Biochemist: The target is a bacterial dCMP deaminase, with this sequence: MAEDHRWLRAAVELSRQCPPAREAFSVGAIVVDAHGRELSSGYSRETDEKVHAEESALSKLDRSNPALRGATMYSSMEPCSTRKSRPRSCTQLILDAGIPRVVFALREPPIFVDCEGAERLASAGVTVVELTELADAVRTINQL

The starting minibinder is: VKAPKKRRIYTAKELKILAAKFKNRAEFRRILAKHERKYRARLAKIRRRLGSGRHSRRRRRRLRRRAHARYKRELAEEILAKAAQ

Predicted complex (target, then binder):
Amino acid sequence: MAEDHRWLRAAVELSRQCPPAREAFSVGAIVVDAHGRELSSGYSRETDEKVHAEESALSKLDRSNPALRGATMYSSMEPCSTRKSRPRSCTQLILDAGIPRVVFALREPPIFVDCEGAERLASAGVTVVELTELADAVRTINQL
Amino acid sequence: VKAPKKRRIYTAKELKILAAKFKNRAEFRRILAKHERKYRARLAKIRRRLGSGRHSRRRRRRLRRRAHARYKRELAEEILAKAAQ
């Protein structure tokens, strides 16, 4: 939908704020309620060298907020399903928050970790939308 | 010229360096997409053979780790071969 492209573009632009990293991708994430209002945003390494965009965006929200049950998470890249330094993947954080819909531009290339984020979300009943029109922008931001 | 039969293990850091050095970005993206398709096809084959039940979870994880290592190795080998041309 046109709203999905607009929000996803905003998440991609947010990913340009990420501090440089050699062994991680630069990702932006925005959580939007059912009425098209931004609830939060986050980007890779926003608050510390390890934080992921989805994690940072979710950390700014009360997890009991009922707006989350109708929300969409826009992430410039597929949420991770495996995480070296934390006990929970971003996929698991999204599921725990009860967010029913995820939109992203680029499947995570499995350079650092293996990733089935899209598959795991879908199997848990989350609506997963991949919008590839912005994939090249995400690749460029990540030196791909 | 064929690479030696014994394959080097490439780290993610080494792969990112190789990717960044590759001059032709469109060709790099085609190489990357090819190896991602092969990787995902291997994962789909694992799912078809072993299902998704917990009785085969450890075997599935082991095979997924092997597929991931193969993806990294084959990607690095193609980047190096094409960069030498």

Structural biologist: Every structure and outcome here is computational, coming from a prediction and not from an assay.

Biochemist: What does R25H do, in the binder's second helix?

Structural biologist: The modelled interaction gets much weaker. Arginine hydrogen-bonds to the backbone of the target's Q143, and the shorter histidine may not reach it. That is only an inference, because the new design has no reliable placement on the target.

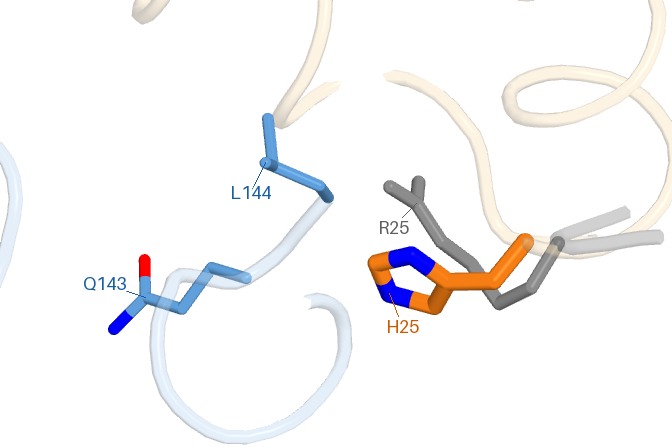
R25H beside target Q143 and L144, with the old side chain gray, the new one orange and target residues blue. Here and below, any dashes link polar atoms that lie close in one sampled model; the description keeps to bonds found in a majority of the models.

Biochemist: And Y71F, in the third helix?

Structural biologist: The modelled interface improves greatly, and this becomes the current lead. Tyrosine rests against target P110, while phenylalanine touches both P110 and I111. Removing the hydroxyl probably suits this nonpolar stretch of loop. The binder's R40 also gains a hydrogen bond to the backbone of target E108.

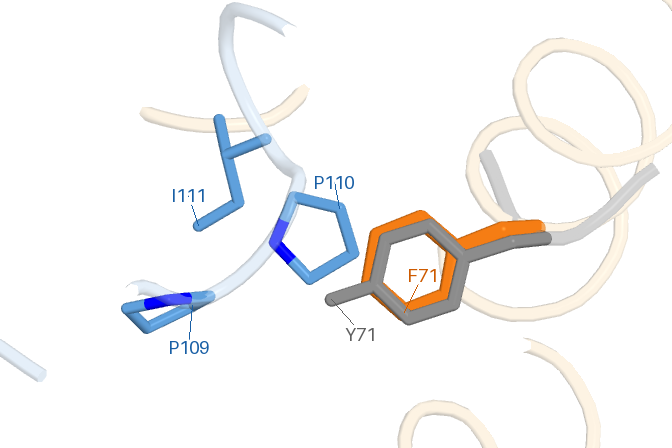
Y71F with target P109, P110 and I111.

Biochemist: What about L15I + F28N + E36Y?

Structural biologist: The calculation strongly disfavors it. In the current lead, L15 in the first helix contacts target I111, while F28 and E36 in the second cover target L144 and the P109–P110 pair, respectively. The substitutions may disturb that packing, but without a trustworthy model of the complex I cannot single one out.

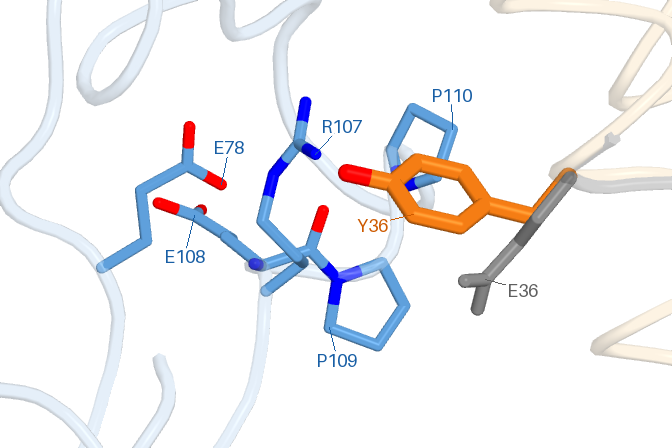
E36Y laid onto the earlier design's pose, with target E78, R107, E108, P109 and P110.

Biochemist: How does R25F + R40Q + H68F fare?

Structural biologist: It is predicted to bind far more weakly, and in a different orientation. Position 25 trades hydrogen bonds to the target's Q143 and L144 backbone for contact with its R22. Q40 bonds to the backbone of target R107 instead of E108, and F68 cannot make histidine's bond to the target's P110 backbone. Losing those anchors could explain the move, though the effects are inseparable.

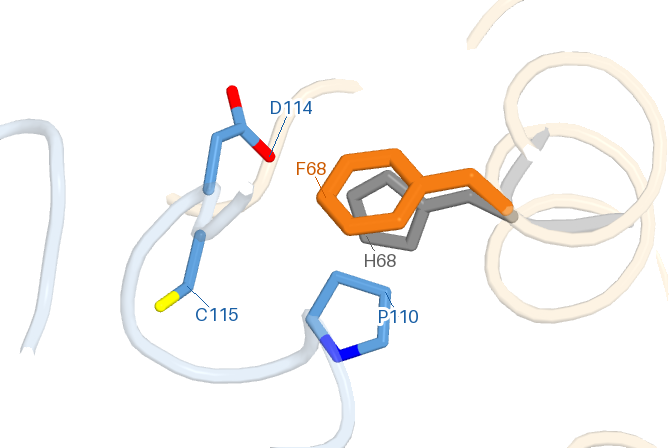
H68F with target P110, D114 and C115, the old binder laid onto the new pose.

Biochemist: What happens with H68R, in the third helix?

Structural biologist: The modelled interaction gets stronger, making this the current lead, with Y71F retained. Arginine keeps histidine's packing against target P110, V113 and D114. It replaces the backbone bond at P110 with bonds at I111 and F112, and adds a salt bridge to D114. Its length and positive charge seem to suit a loop offering backbone oxygens beside an acid.

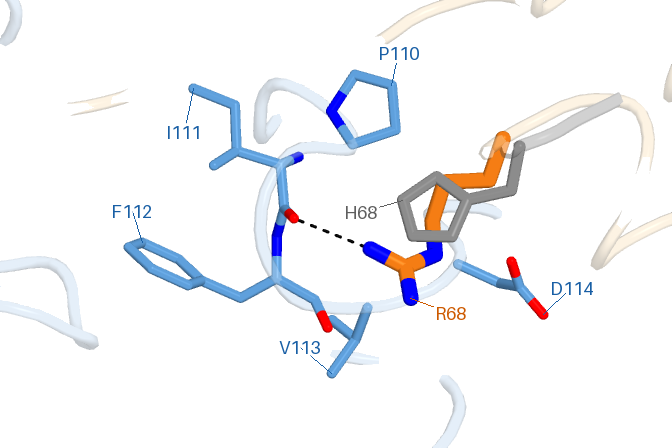
H68R with target P110, I111, F112, V113 and D114.

Biochemist: And R40T, in the second helix?

Structural biologist: The modelled interface deteriorates. Despite their like charges, R40 lies against target R107, and it bonds to the neighboring E108 backbone. Threonine makes no lasting contact, and the binder's E36 loses its hold on target P109. Reach apparently matters more here than relieving repulsion.

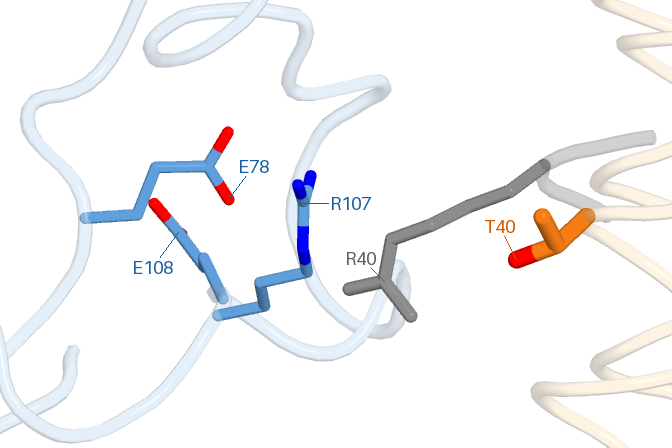
R40T with target E78, R107 and E108.

Biochemist: What does K38A do in that helix?

Structural biologist: The prediction is essentially unchanged, so the current lead stays. Neither lysine nor alanine consistently touches the target, which probably explains the indifference.

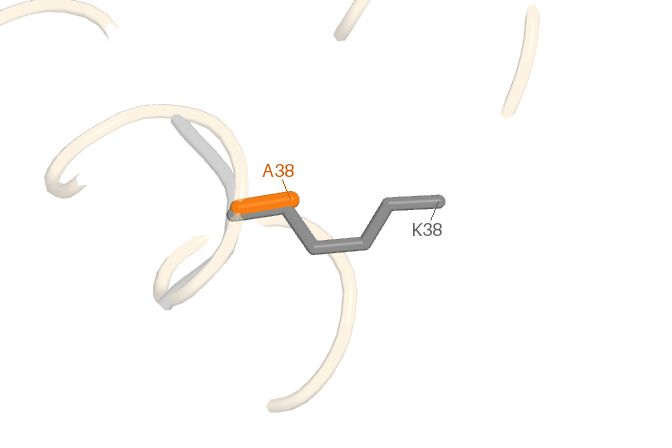
K38A, with no target residue close enough to draw.

Biochemist: What about the charge reversal K13E, in the first helix?

Structural biologist: The calculation has no real preference, and it is not kept. Lysine touches target E23 but sits near the positive R22. Glutamate forms a salt bridge with R22 but now faces a like charge in E23, so it may simply exchange one conflict for another.

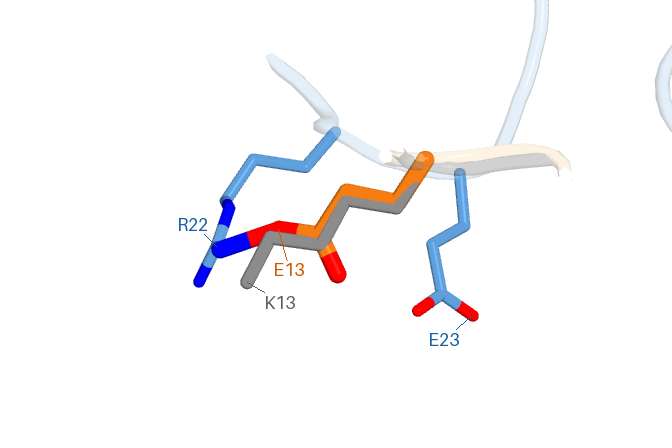
K13E with target R22 and E23.

Biochemist: And L43R, in the second helix?

Structural biologist: Predicted binding stays about level, so leucine remains. It packs against target E116, and arginine adds salt bridges to both E116 and D114. However, the binder's R64 loses its own bridge to D114, suggesting that the two arginines compete for it.

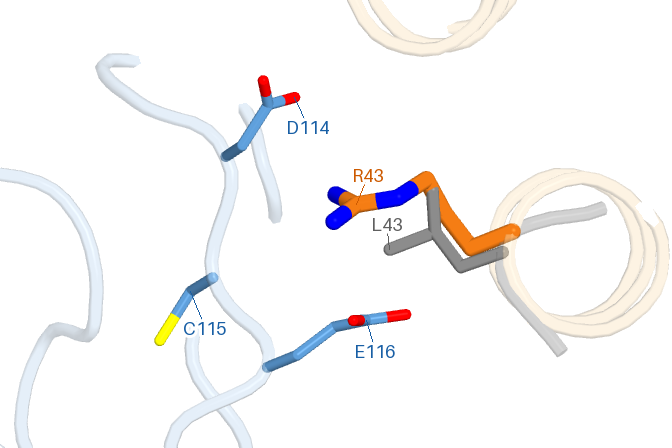
L43R with target D114, C115 and E116.

Biochemist: How about K16Y + R60Y + R61K?

Structural biologist: This design is predicted to bind more tightly, and all three substitutions enter the current lead. In the first helix, K16 contacts target F112 and bonds to the backbone of A21 and A24. Y16 instead nestles against target F25, I111 and F112, a patch suited to a ring, and bonds to the N142 backbone. In the third helix, Y60 packs against and hydrogen-bonds to target E116, where arginine had no stable contact. Position 61 stays out of the interface. Either tyrosine could contribute, but neither is tested alone.

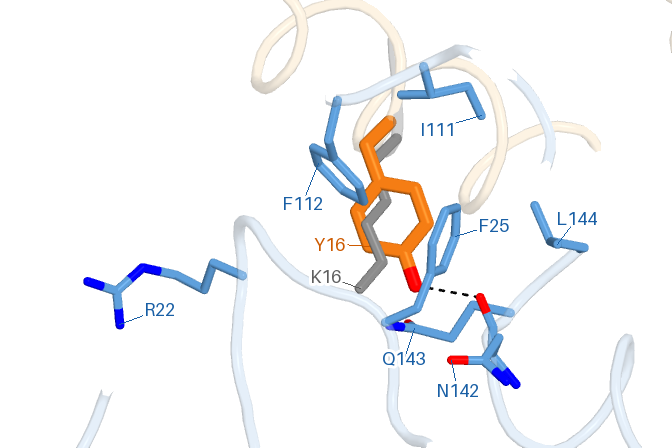
K16Y with target R22, F25, I111, F112, N142, Q143 and L144.

Biochemist: What comes of Y16T + Y39F + R40Y?

Structural biologist: The modelled interface deteriorates sharply, and the binder shifts. Of tyrosine's partners on the target, T16 keeps only F112. F39 still touches target P110 but lacks the hydroxyl that bonded to D114, while Y40 lies against target R107, as arginine did. The losses at 16 and 39 are plausible causes, though I cannot apportion the effect.

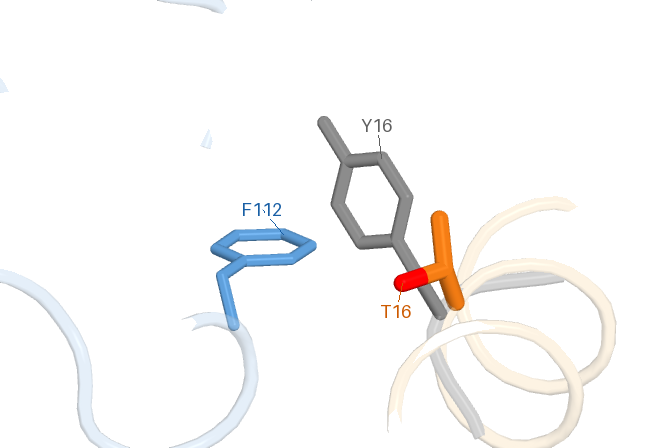
Y16T with target F112, the old binder laid onto the new pose.

Biochemist: And K72L, in the third helix?

Structural biologist: The modelled interaction hardly changes, and the substitution is dropped. Lysine only grazes target P110 and I111, whereas leucine packs against I111. That extra contact at the edge seems to add little.

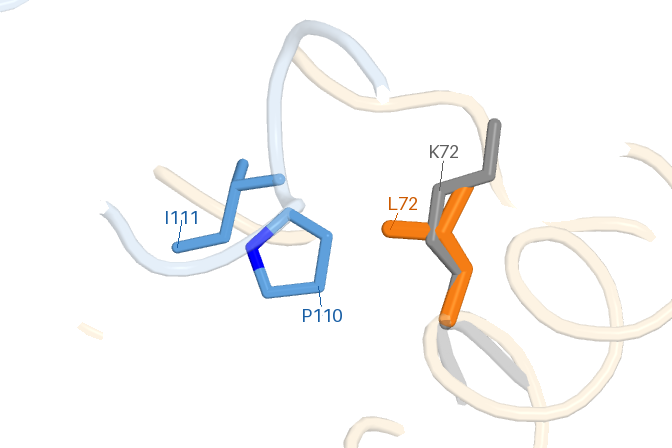
K72L with target P110 and I111.

Biochemist: What about R64Y, in the same helix?

Structural biologist: It is disfavored by the calculation. Arginine forms salt bridges with target D114 and E116, while tyrosine merely leans on D114. The binder's Y60 also loses its hydrogen bond to E116. This acidic pair appears to prefer a positive charge at 64.

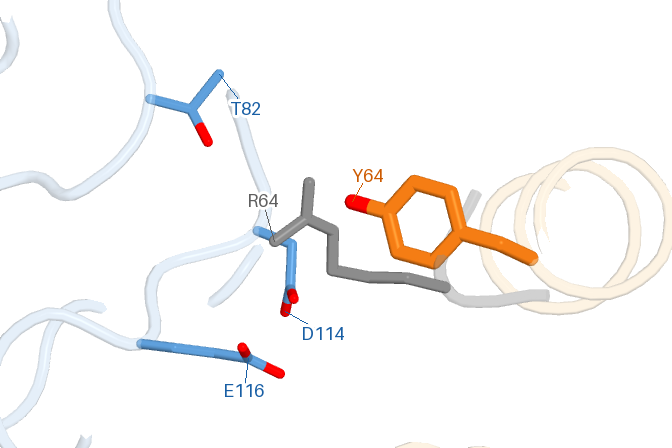
R64Y with target T82, D114 and E116.

Biochemist: How does L32W do, in the second helix?

Structural biologist: Predicted binding is much weaker. Leucine touches target P109, and tryptophan extends to I111 and L144 too. Meanwhile, the binder's A20 and R25 lose their contacts with target Q143, and its K13 leaves target E23. The bulky ring may wedge neighboring parts of the interface apart.

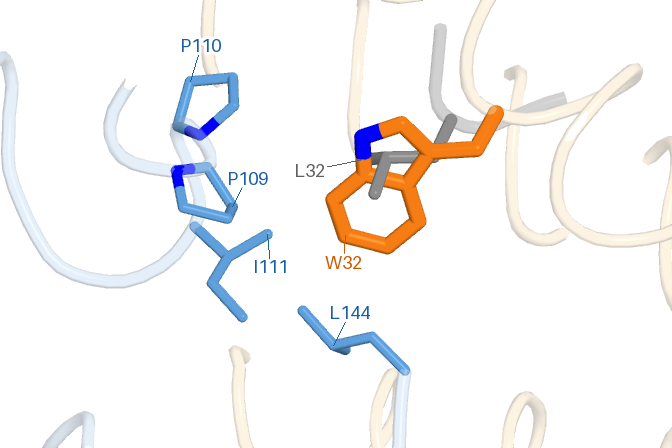
L32W with target P109, P110, I111 and L144.

Biochemist: And R29V + Y60F + K72R?

Structural biologist: The modelled interaction becomes far weaker. From the second helix, R29 forms a salt bridge with target D136, bonds to T140 and the L144 backbone, and packs against R139 and L144. Valine keeps only the R139 contact. F60 loses the hydrogen bond to target E116 and scarcely reaches it. R72 bonds to the target's I111 and F112 backbone, but the binder's R68 loses its bonds at P110 and I111. The R29 network looks the largest loss, though nothing isolates it.

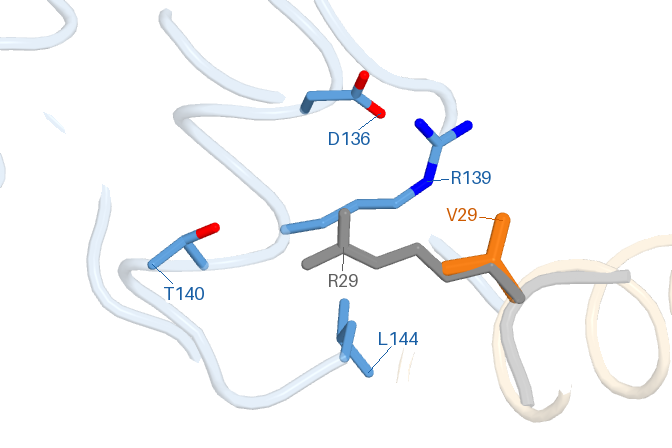
R29V with target D136, R139, T140 and L144.

Biochemist: What does L15V + A20T + F71M give?

Structural biologist: It is heavily disfavored by the calculation. V15 still touches target I111, and M71 keeps phenylalanine's partners, target P110 and I111. T20 loses alanine's contact with target Q143, and the binder's Y16 loses target F25 and N142. The first helix may sit less snugly, but the contacts do not reveal which substitution is responsible.

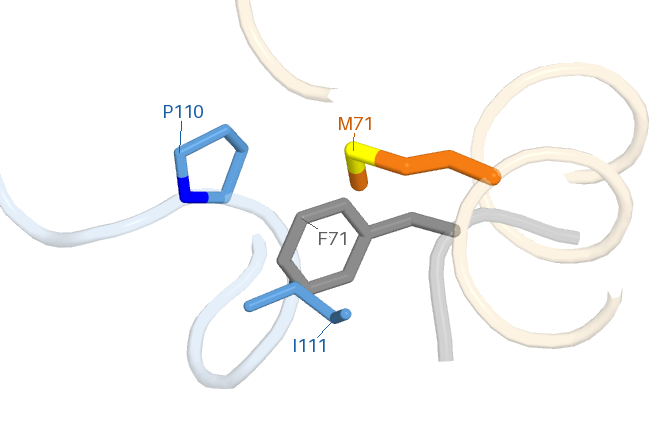
F71M with target P110 and I111.

Biochemist: Which design comes out best overall?

Structural biologist: The one carrying K16Y + R60Y + R61K + H68R + Y71F. It is predicted to bind far more tightly than the starting design, with a confidently modelled interface.

Its sequence is: VKAPKKRRIYTAKELYILAAKFKNRAEFRRILAKHERKYRARLAKIRRRLGSGRHSRRRYKRLRRRARARFKRELAEEILAKAAQ

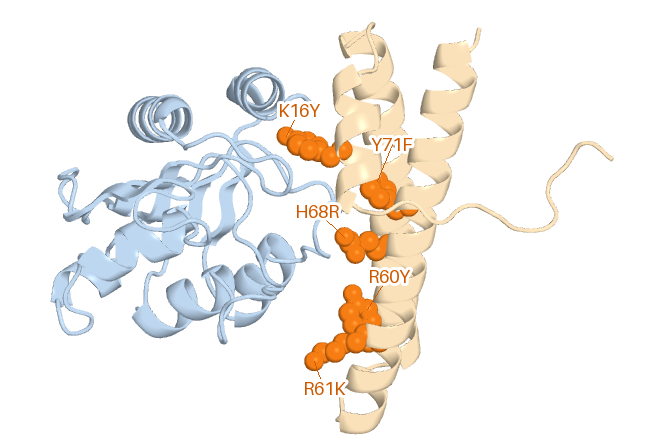
The whole final complex, with the target pale blue, the binder pale orange and side chains that differ from the start as orange spheres.

Biochemist: So what does this target want from a binder?

Structural biologist: The predictions favor a close fit around the target's P109–F112 loop, using phenylalanine at binder position 71, leucine at 32 and arginine at 68 to bond to the loop's backbone. Beside the acidic D114 and E116, they favor arginine at 64. They also favor arginine at 25, reaching the backbone of the target's last residues, and at 40, lying along its R107.

The evidence is less direct for the binder's R29, its tyrosines at 16, 39 and 60, and the packing of L15, A20 and F28, because these change only in combinations. Their modelled contacts argue for keeping them.

The calculation disfavors shortening the arginines at 25 and 40, removing the charge at 64 and crowding 32 with tryptophan. Extra salt bridges from 13 or 43, or extra packing from 72, bring no predicted gain. New contacts seem most useful when they leave the neighboring anchors in place.